# Fitting a minibinder to a leucine-rich repeat protein

A binding site made of exposed backbone, greasy side chains and polar loops poses a mixed chemical problem. A binder must replace the hydrogen bonds that water makes there while fitting closely around the nonpolar groups. The target here, a leucine-rich repeat domain-containing protein from Parabacteroides faecis, presents such a site.

Target sequence: MKNKNFLLSLMLAFLPLITWAHDFSAPNAEGKIIYYNITSEIEPYTVEVTYQGEEYYEFENRYTDTIIIPETVTYEGMTYDITGIGSEAFKYCQKATEIHIGNKVTAIGTDAFYRTYSLNTVTFGNSVASIGNYAFYDCTALNSITLPASLTTIGDQAFSYCIYNHRTTKTNQKYPSVNL

Starting minibinder: QEVRLGERFRPVPGAPPGTLTATYEARNPEGRRVRVTQVLRPIAPNVFRLRETSSDDPRVSELLITLAPA

Here is the predicted structure of the unmutated complex.
């Protein structure tokens, strides 16, 4: 008997928790699903790229391999300009290797590619003006980047711990001399 | 092209010309204060090597930065 009251209370307790981090998703031309939040519902209609689910850590494989961010996306008959990469959008996407950012993106958000450990190739479109704090923090496979002419600001530690030339110190000595 | 990296960068006395350094306090993602040291060295026209360390981590970051033509 008391279990039925518990189940009803549990269902009512979860109703306020039904929120979404993204407004919609759609495939790009290559068939990769991209998640979007609407940033303008008046002209010009705009979206930003975001993560899947309610929190960035829920779906670490939401973006894998090569991701091409187009200039526009159409959803329910509306065409939106893709003008931003949102905060944490690619955070912890450990299997994303390449990102190609469309020409209408103007801003890369805070933590956008934080610890995307396999990311080795980034191409910016020609409108990116800002890169947020920690945007490429700990991208340990990123050894080079070409910054666009449109860029005016780079946030704190945006490229910290990109590919590192870790001196082979005491820790490397723990590896492995093969002793006979 | 002007990028705001230059606000904190200063010449390094005795280093090759065009070498810049910045040292500043920042917060790491866990919210702890760290000291960040950056050395930006030109290695070719429009090409720079950024070397970076943080006081909370023994790792050294090196990144090749190319500025796209206007």
């Amino acid at each position: 008997m008391k279990n039925k009251n518990f189940l009803l209370s549990l269902m009512l307790a979860f109703l306020p928790l039904i929120t979404w981090a993204h407004d919609f998703s759609a495939p790009n031309a290559e068939g990769k699903i991209i998640y979007y939040n609407i940033t303008s519902e008046i002209e010009p209609y705009t979206v930003e790229v975001t993560y899947q689910g309610e929190e960035y850590y829920e779906f670490e494989n939401r973006y894998t391999d090569t991701i091409i961010i187009p200039e526009t996306v159409t959803y329910e008959g509306m065409t939106y300009d893709i003008t931003g990469i949102g905060s944490e959008a690619f955070k912890y996407c450990q299997k994303a290797t390449e990102i190609h950012i469309g020409n209408k993106v103007t801003a890369i958000g805070t933590d956008a590619f934080y610890r995307t450990y396999s990311l080795n190739t980034v191409t910016f479109g020609n409108s990116v003006a800002s890169i947020g704090n920690y945007a490429f923090y700990d991208c340990t496979a990123l050894n080079s980047i070409t910054l666009p002419a449109s860029l005016t600001t780079i946030g704190d530690q945006a490229f910290s711990y990109c590919i590192y030339n870790h001196r082979t110190t005491k820790t490397n000595q723990k590896y492995p001399s093969v002793n006979l | 092209q002007e990028v705001r990296l230059g606000e904190r960068f200063r010449p390094v006395p005795g280093a090759p010309p065009g070498t810049l350094t910045a040292t500043y306090e920042a917060r790491n993602p866990e919210g702890r204060r760290v000291r960040v040291t950056q050395v930006l060295r030109p290695i070719a026209p429009n090409v720079f090597r950024l070397r970076e360390t943080s006081s909370d981590d023994p790792r050294v970051s090196e990144l090749l930065i190319t500025l796209a033509p206007a």

All structures and binding outcomes here are predictions, with no measured affinities behind them.

The binder has 70 residues, and every residue numbered above 100 belongs to the target. At the start, the binder's fourth strand pairs with the target backbone at N143, I145, L147 and I163, while its loops reach several target tyrosines. Each trial mutates the parent sequence, the best design so far, and only an improvement is carried forward.

## Trial 1: Q1->R

Q1->R leaves predicted affinity about the same. The glutamine at the binder's N-terminus rests against target A149, which arginine only grazes. The added charge finds no steady partner.

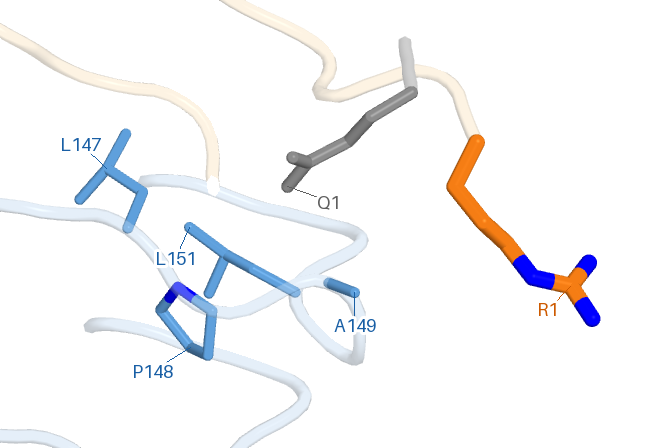
Q1->R beside target L147, P148, A149 and L151, with the old side chain gray, the new one orange and target residues blue. Dashes in these pictures mark polar contacts in a single prediction; the text goes by what most predictions agree on, which may be fewer bonds.

## Trial 2: R8->G

The loop mutation R8->G makes little difference in the prediction. Glycine gives up a salt bridge to target D156, and the binder shifts, gaining backbone hydrogen bonds to Y137 and R115. These new contacts may offset the losses.

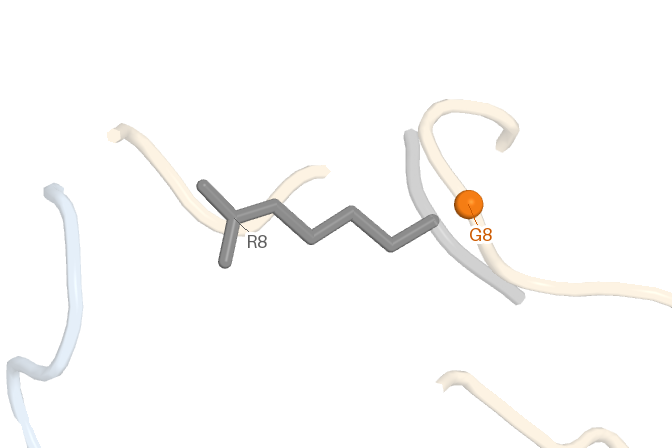
R8->G, with the old binder laid onto the new pose.

## Trial 3: Q1->K

With Q1->K, predicted binding holds steady. Lysine lies against target A149 as glutamine does. Neither of the positive side chains tried at this terminus offers an advantage.

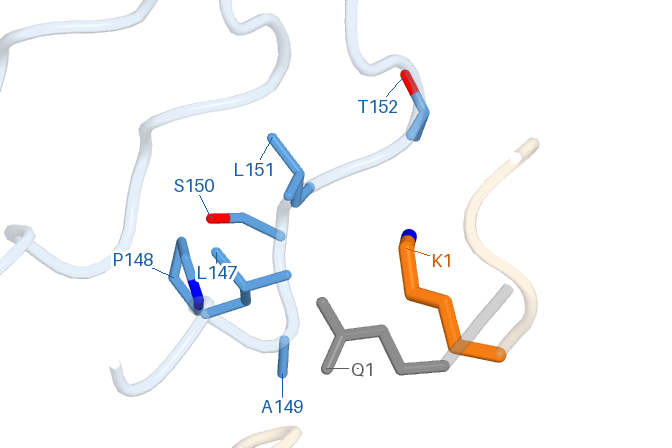
Q1->K beside target residues L147 to T152.

## Trial 4: L5->F

L5->F increases predicted affinity greatly, and the mutant becomes the parent sequence. At this loop position, both side chains contact target I154, but the ring offers a broader, more rigid nonpolar face. Binder Y24 gains contact with D156 and a hydrogen bond to the Q157 backbone, and A26 meets D156, while V3 and R4 lose contacts. The benefit may therefore come from reseating this whole part of the binder.

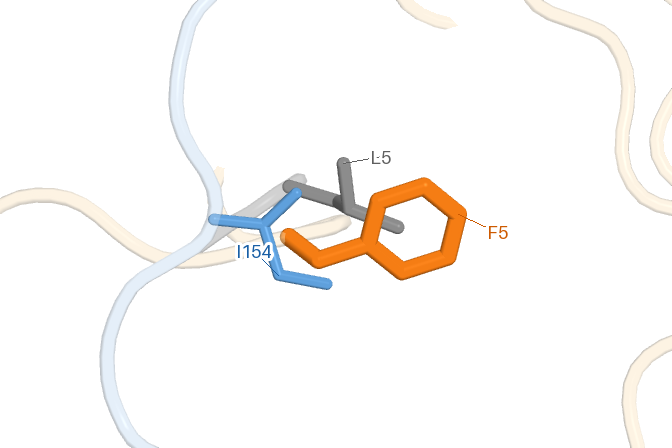
L5->F beside target I154.

## Trial 5: T53->R

T53->R, in the third strand, is predicted to weaken binding. Threonine has no lasting contact with the target, whereas arginine reaches its terminal L180, as do binder T37 and V39. These added contacts do not explain the decline.

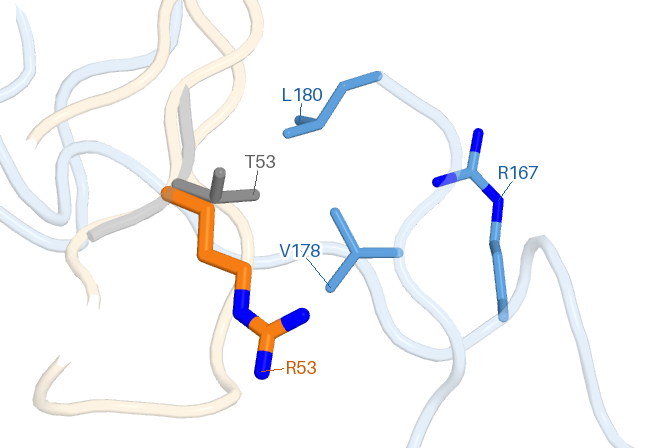
T53->R near target R167, V178 and L180.

## Trial 6: A26->M

A26->M comes out far behind in the prediction. The small alanine in the first strand sits against target D156, while methionine extends to Y137 and Q157. The hydrogen bonds from binder Y24 to Q157 and from the R27 backbone to Y134 disappear, suggesting that the long side chain pushes its neighbors out of place.

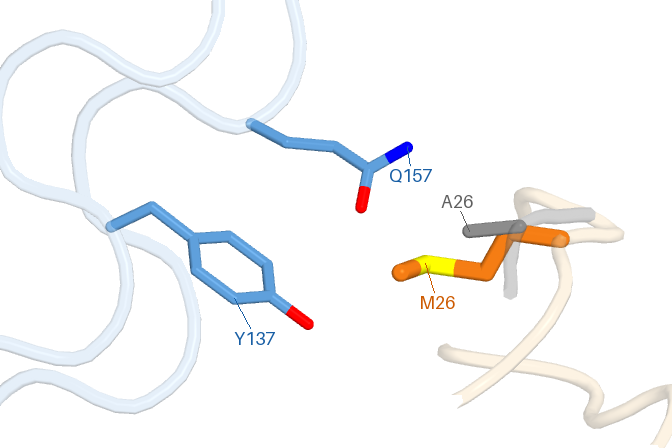
A26->M near target Y137 and Q157, with the old binder laid onto the new pose.

## Trial 7: T53->R and L63->I

Together, T53->R and L63->I are predicted to improve binding, and both enter the parent sequence. R53 again reaches target L180. In the fourth strand, I63 keeps leucine's contacts with L142 through I145 and F159 and adds C162.

Since T53->R alone is unfavorable, the gain points to L63->I, at least with R53 present. Isoleucine branches close to the backbone, which suits a strand and may fit this hydrophobic patch more snugly.

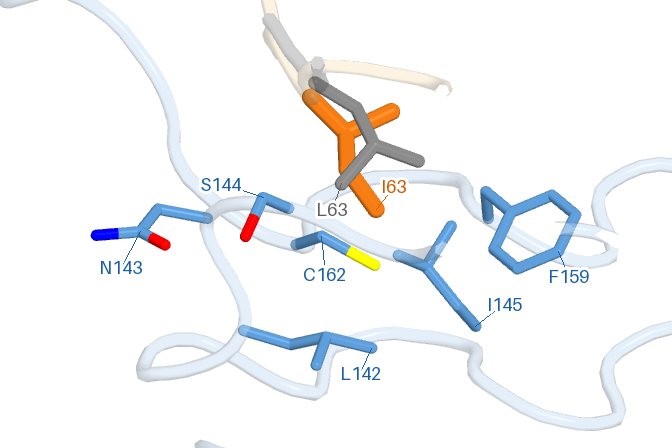
L63->I among target L142 to I145, F159 and C162.

## Trial 8: E2->S and R4->N

Predicted affinity decreases with E2->S and R4->N. In the N-terminal loop, serine loses glutamate's hydrogen bond to target T153, while position 4 only skims the target before and after. The lost bond is a possible cause, but this trial cannot separate the two mutations.

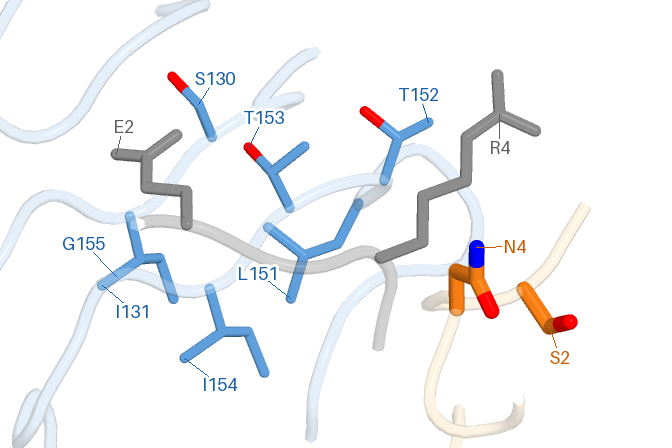
E2->S and R4->N near target S130, I131 and L151 to G155.

## Trial 9: R32->E

R32->E comes out about level in the prediction. Neither side chain at this second-strand position holds a contact with the target, which probably explains why a charge reversal is tolerated.

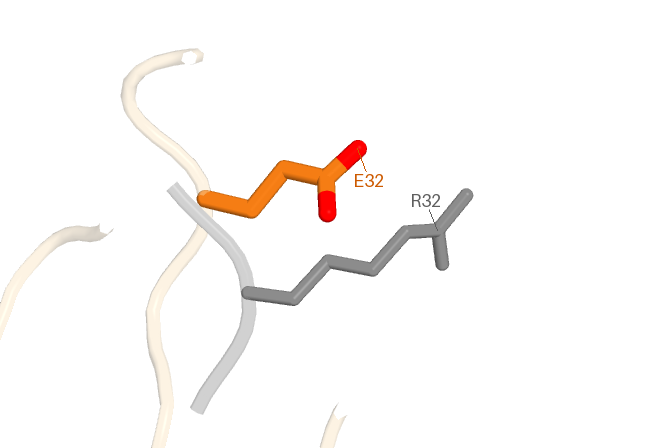
R32->E, with no target residue close enough to draw.

## Trial 10: R53->Y

R53->Y is predicted to impair binding. Tyrosine meets target P176 in place of L180, and the binder shifts. Binder V3 and R4 gain contacts, but F5 loses the one it has in the parent sequence with L147, and Y24 lets go of D156 and Q157. The ring appears to favor a less productive placement.

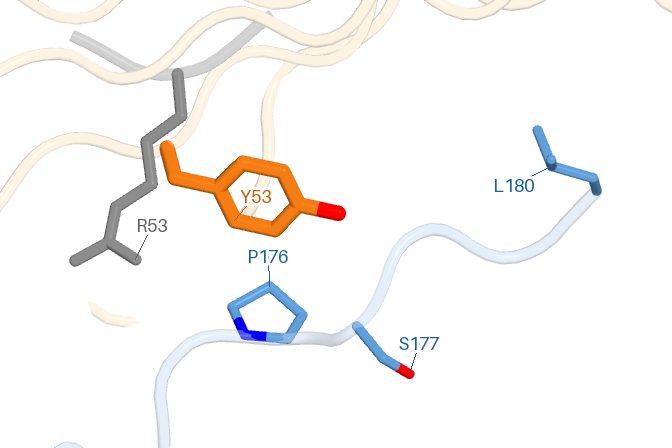
R53->Y near target P176, S177 and L180.

## Trial 11: P17->L and A26->V

Combining P17->L with A26->V has little effect on predicted affinity. Loop position 17 stays out of the interface, and V26 retains target D156 while adding Q157. Compact valine seems to fit where methionine does not, although it is not tested alone.

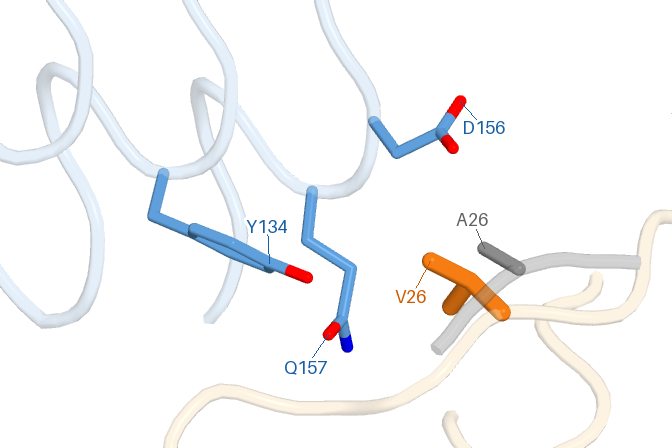
A26->V near target Y134, D156 and Q157.

## Trial 12: E2->D

After E2->D, predicted binding is essentially unchanged. The shorter aspartate keeps the charge but loses the hydrogen bond to target T153. That bond thus looks dispensable, and its loss alone is unlikely to explain trial 8.

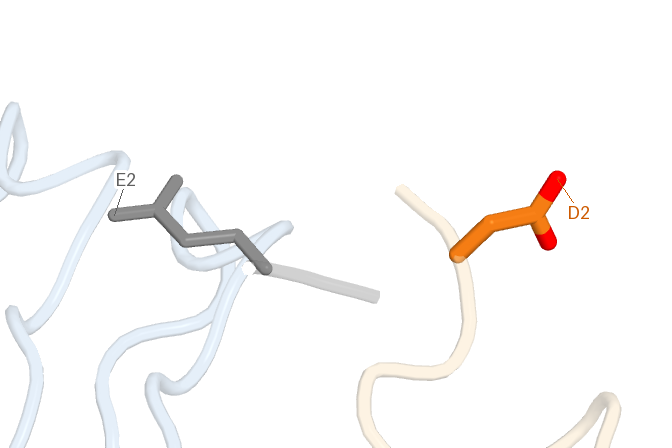
E2->D, with the old binder laid onto the new pose.

## Trial 13: L64->M

L64->M neither strengthens nor weakens predicted binding appreciably. Both residues touch target S144 and pair with the backbone of N143 and I145. This strand position seems to work mainly through its own backbone, which methionine preserves.

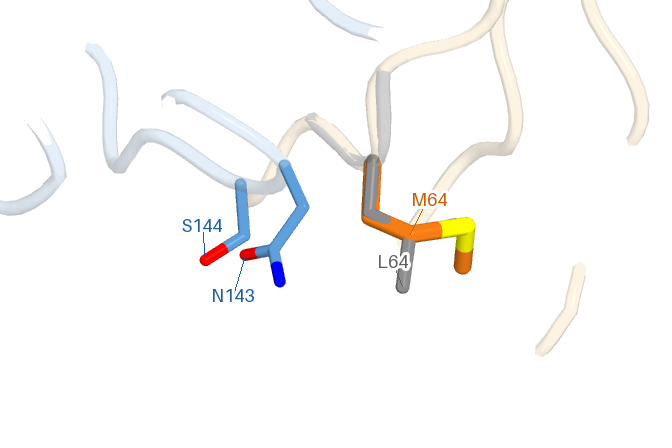
L64->M beside target N143 and S144.

## Trial 14: R27->D and R32->E

The double charge reversal R27->D and R32->E roughly ties with the parent sequence in the prediction. Position 27 bonds to target Y134 through its backbone, so aspartate can do the same job. Position 32 again has no steady partner.

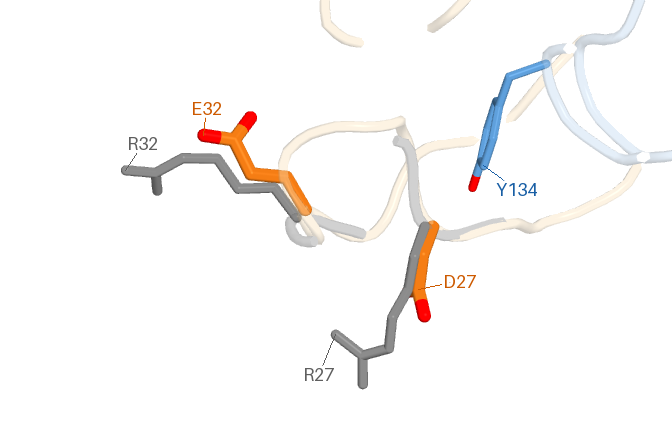
R27->D and R32->E, with target Y134.

## Trial 15: L67->Q

L67->Q decreases predicted affinity. Leucine at the end of the fourth strand nestles against target L147, whereas glutamine only brushes it, and binder F5 loses L147 too. A polar amide probably loosens this small hydrophobic cluster.

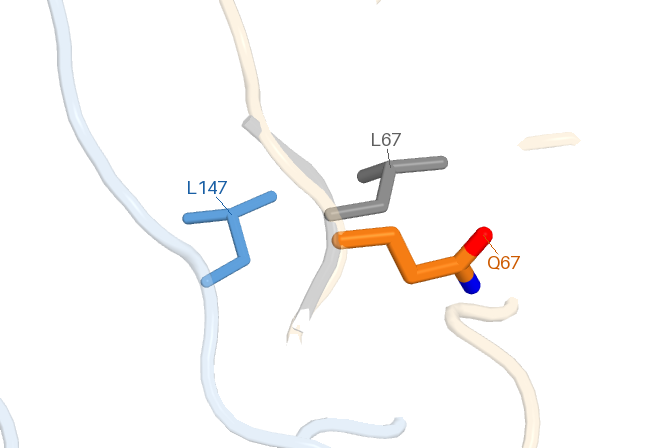
L67->Q beside target L147.

## Trial 16: E62->P

The prediction puts E62->P behind the parent sequence. Proline still touches target I163, but the backbone hydrogen bond to it is gone, as is the one between binder V60 and target N165. Proline lacks an amide hydrogen and constrains the backbone, so it likely disrupts the strand pairing.

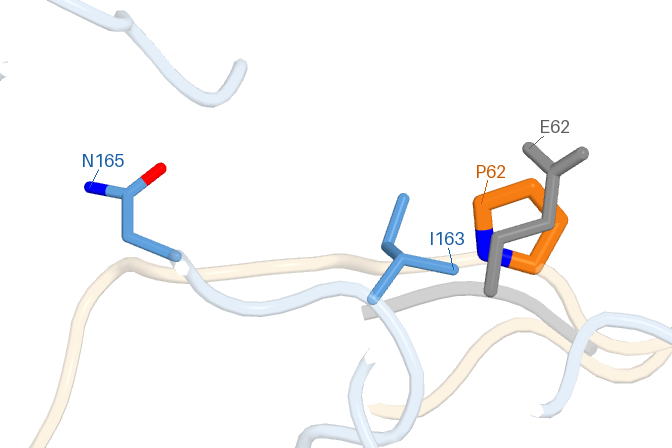
E62->P near target I163 and N165.

## Trial 17: E52->W and S61->F

E52->W with S61->F is predicted to weaken binding sharply. Tryptophan keeps a hydrogen bond to target S160 and adds contact with Y161. Phenylalanine spreads over Y161, I163 and Y164 but cannot make serine's bond to the Y161 backbone. The binder shifts, separating F5 from L147 and both R8 and Y24 from D156. The added bulk probably displaces it, though neither mutation can be blamed individually.

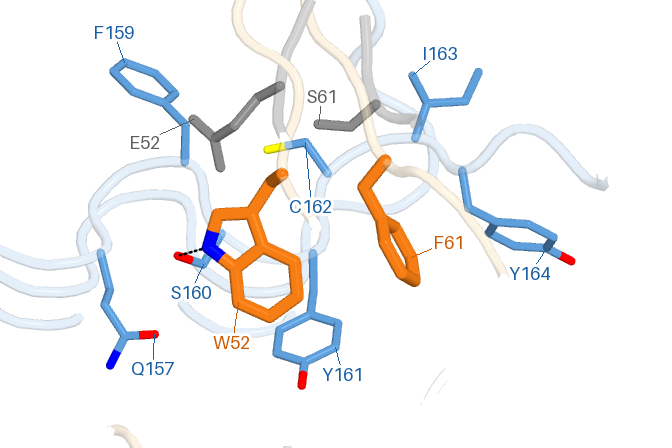
E52->W and S61->F near target Q157 and F159 to Y164.

## Trial 18: E52->D

With E52->D, predicted affinity decreases. Both acids touch target S160 and hydrogen-bond to it from the third strand, so the contacts offer no clear explanation. The shorter side chain may make that bond with poorer geometry.

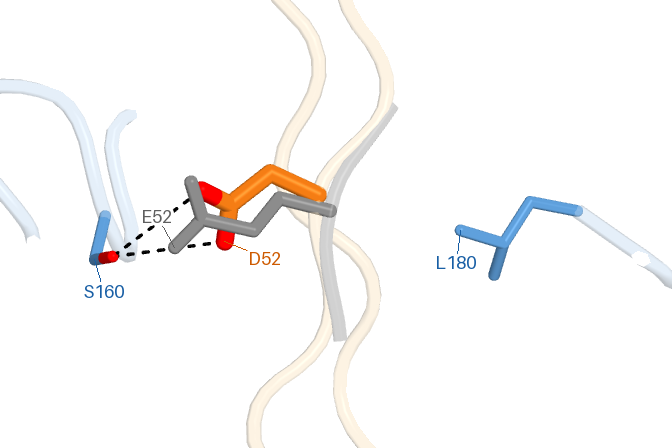
E52->D near target S160 and L180.

## The resulting design

The best design is that of trial 7. It carries L5->F, T53->R and L63->I, comes out far ahead of the start in the prediction, and has a confidently modelled interface.

Final sequence: QEVRFGERFRPVPGAPPGTLTATYEARNPEGRRVRVTQVLRPIAPNVFRLRERSSDDPRVSEILITLAPA

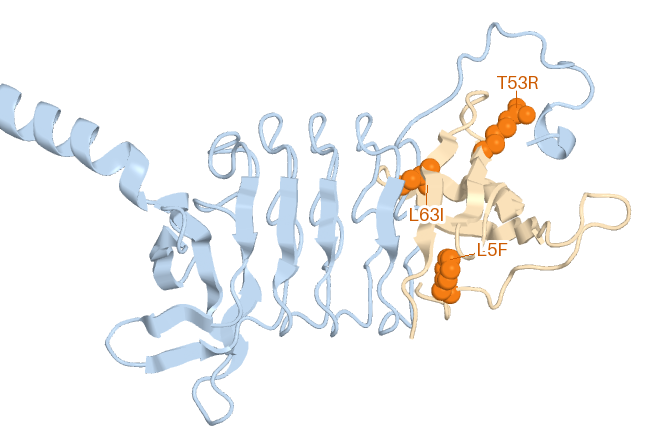
The final complex, with the target pale blue, the binder pale orange and the side chains that differ from the start as orange spheres.

## What this target wants from a binder

The predictions favor backbone pairing with the target through binder positions 60, 62, 64, 66 and 68, supported by well-shaped hydrophobic side chains. Isoleucine suits position 63, against target L142, I145, F159 and C162. Leucine at 67 covers L147, and phenylalanine at 5 bridges L147 and I154.

Near target D156 to Y161, they favor a small residue at 26, glutamate over aspartate at 52, and tentatively a small hydrogen-bonding residue at 61. At 53, arginine fares better than tyrosine but shows no benefit of its own over threonine. Positions 1, 8, 17, 27, 32 and 64 tolerate the substitutions tried.

The changes to avoid, according to the predictions, are proline at 62, a polar side chain at 67, a long one at 26, serine at 2 combined with asparagine at 4, and paired aromatics at 52 and 61. A bulky side chain that gains contacts locally can cost the binder others across the interface.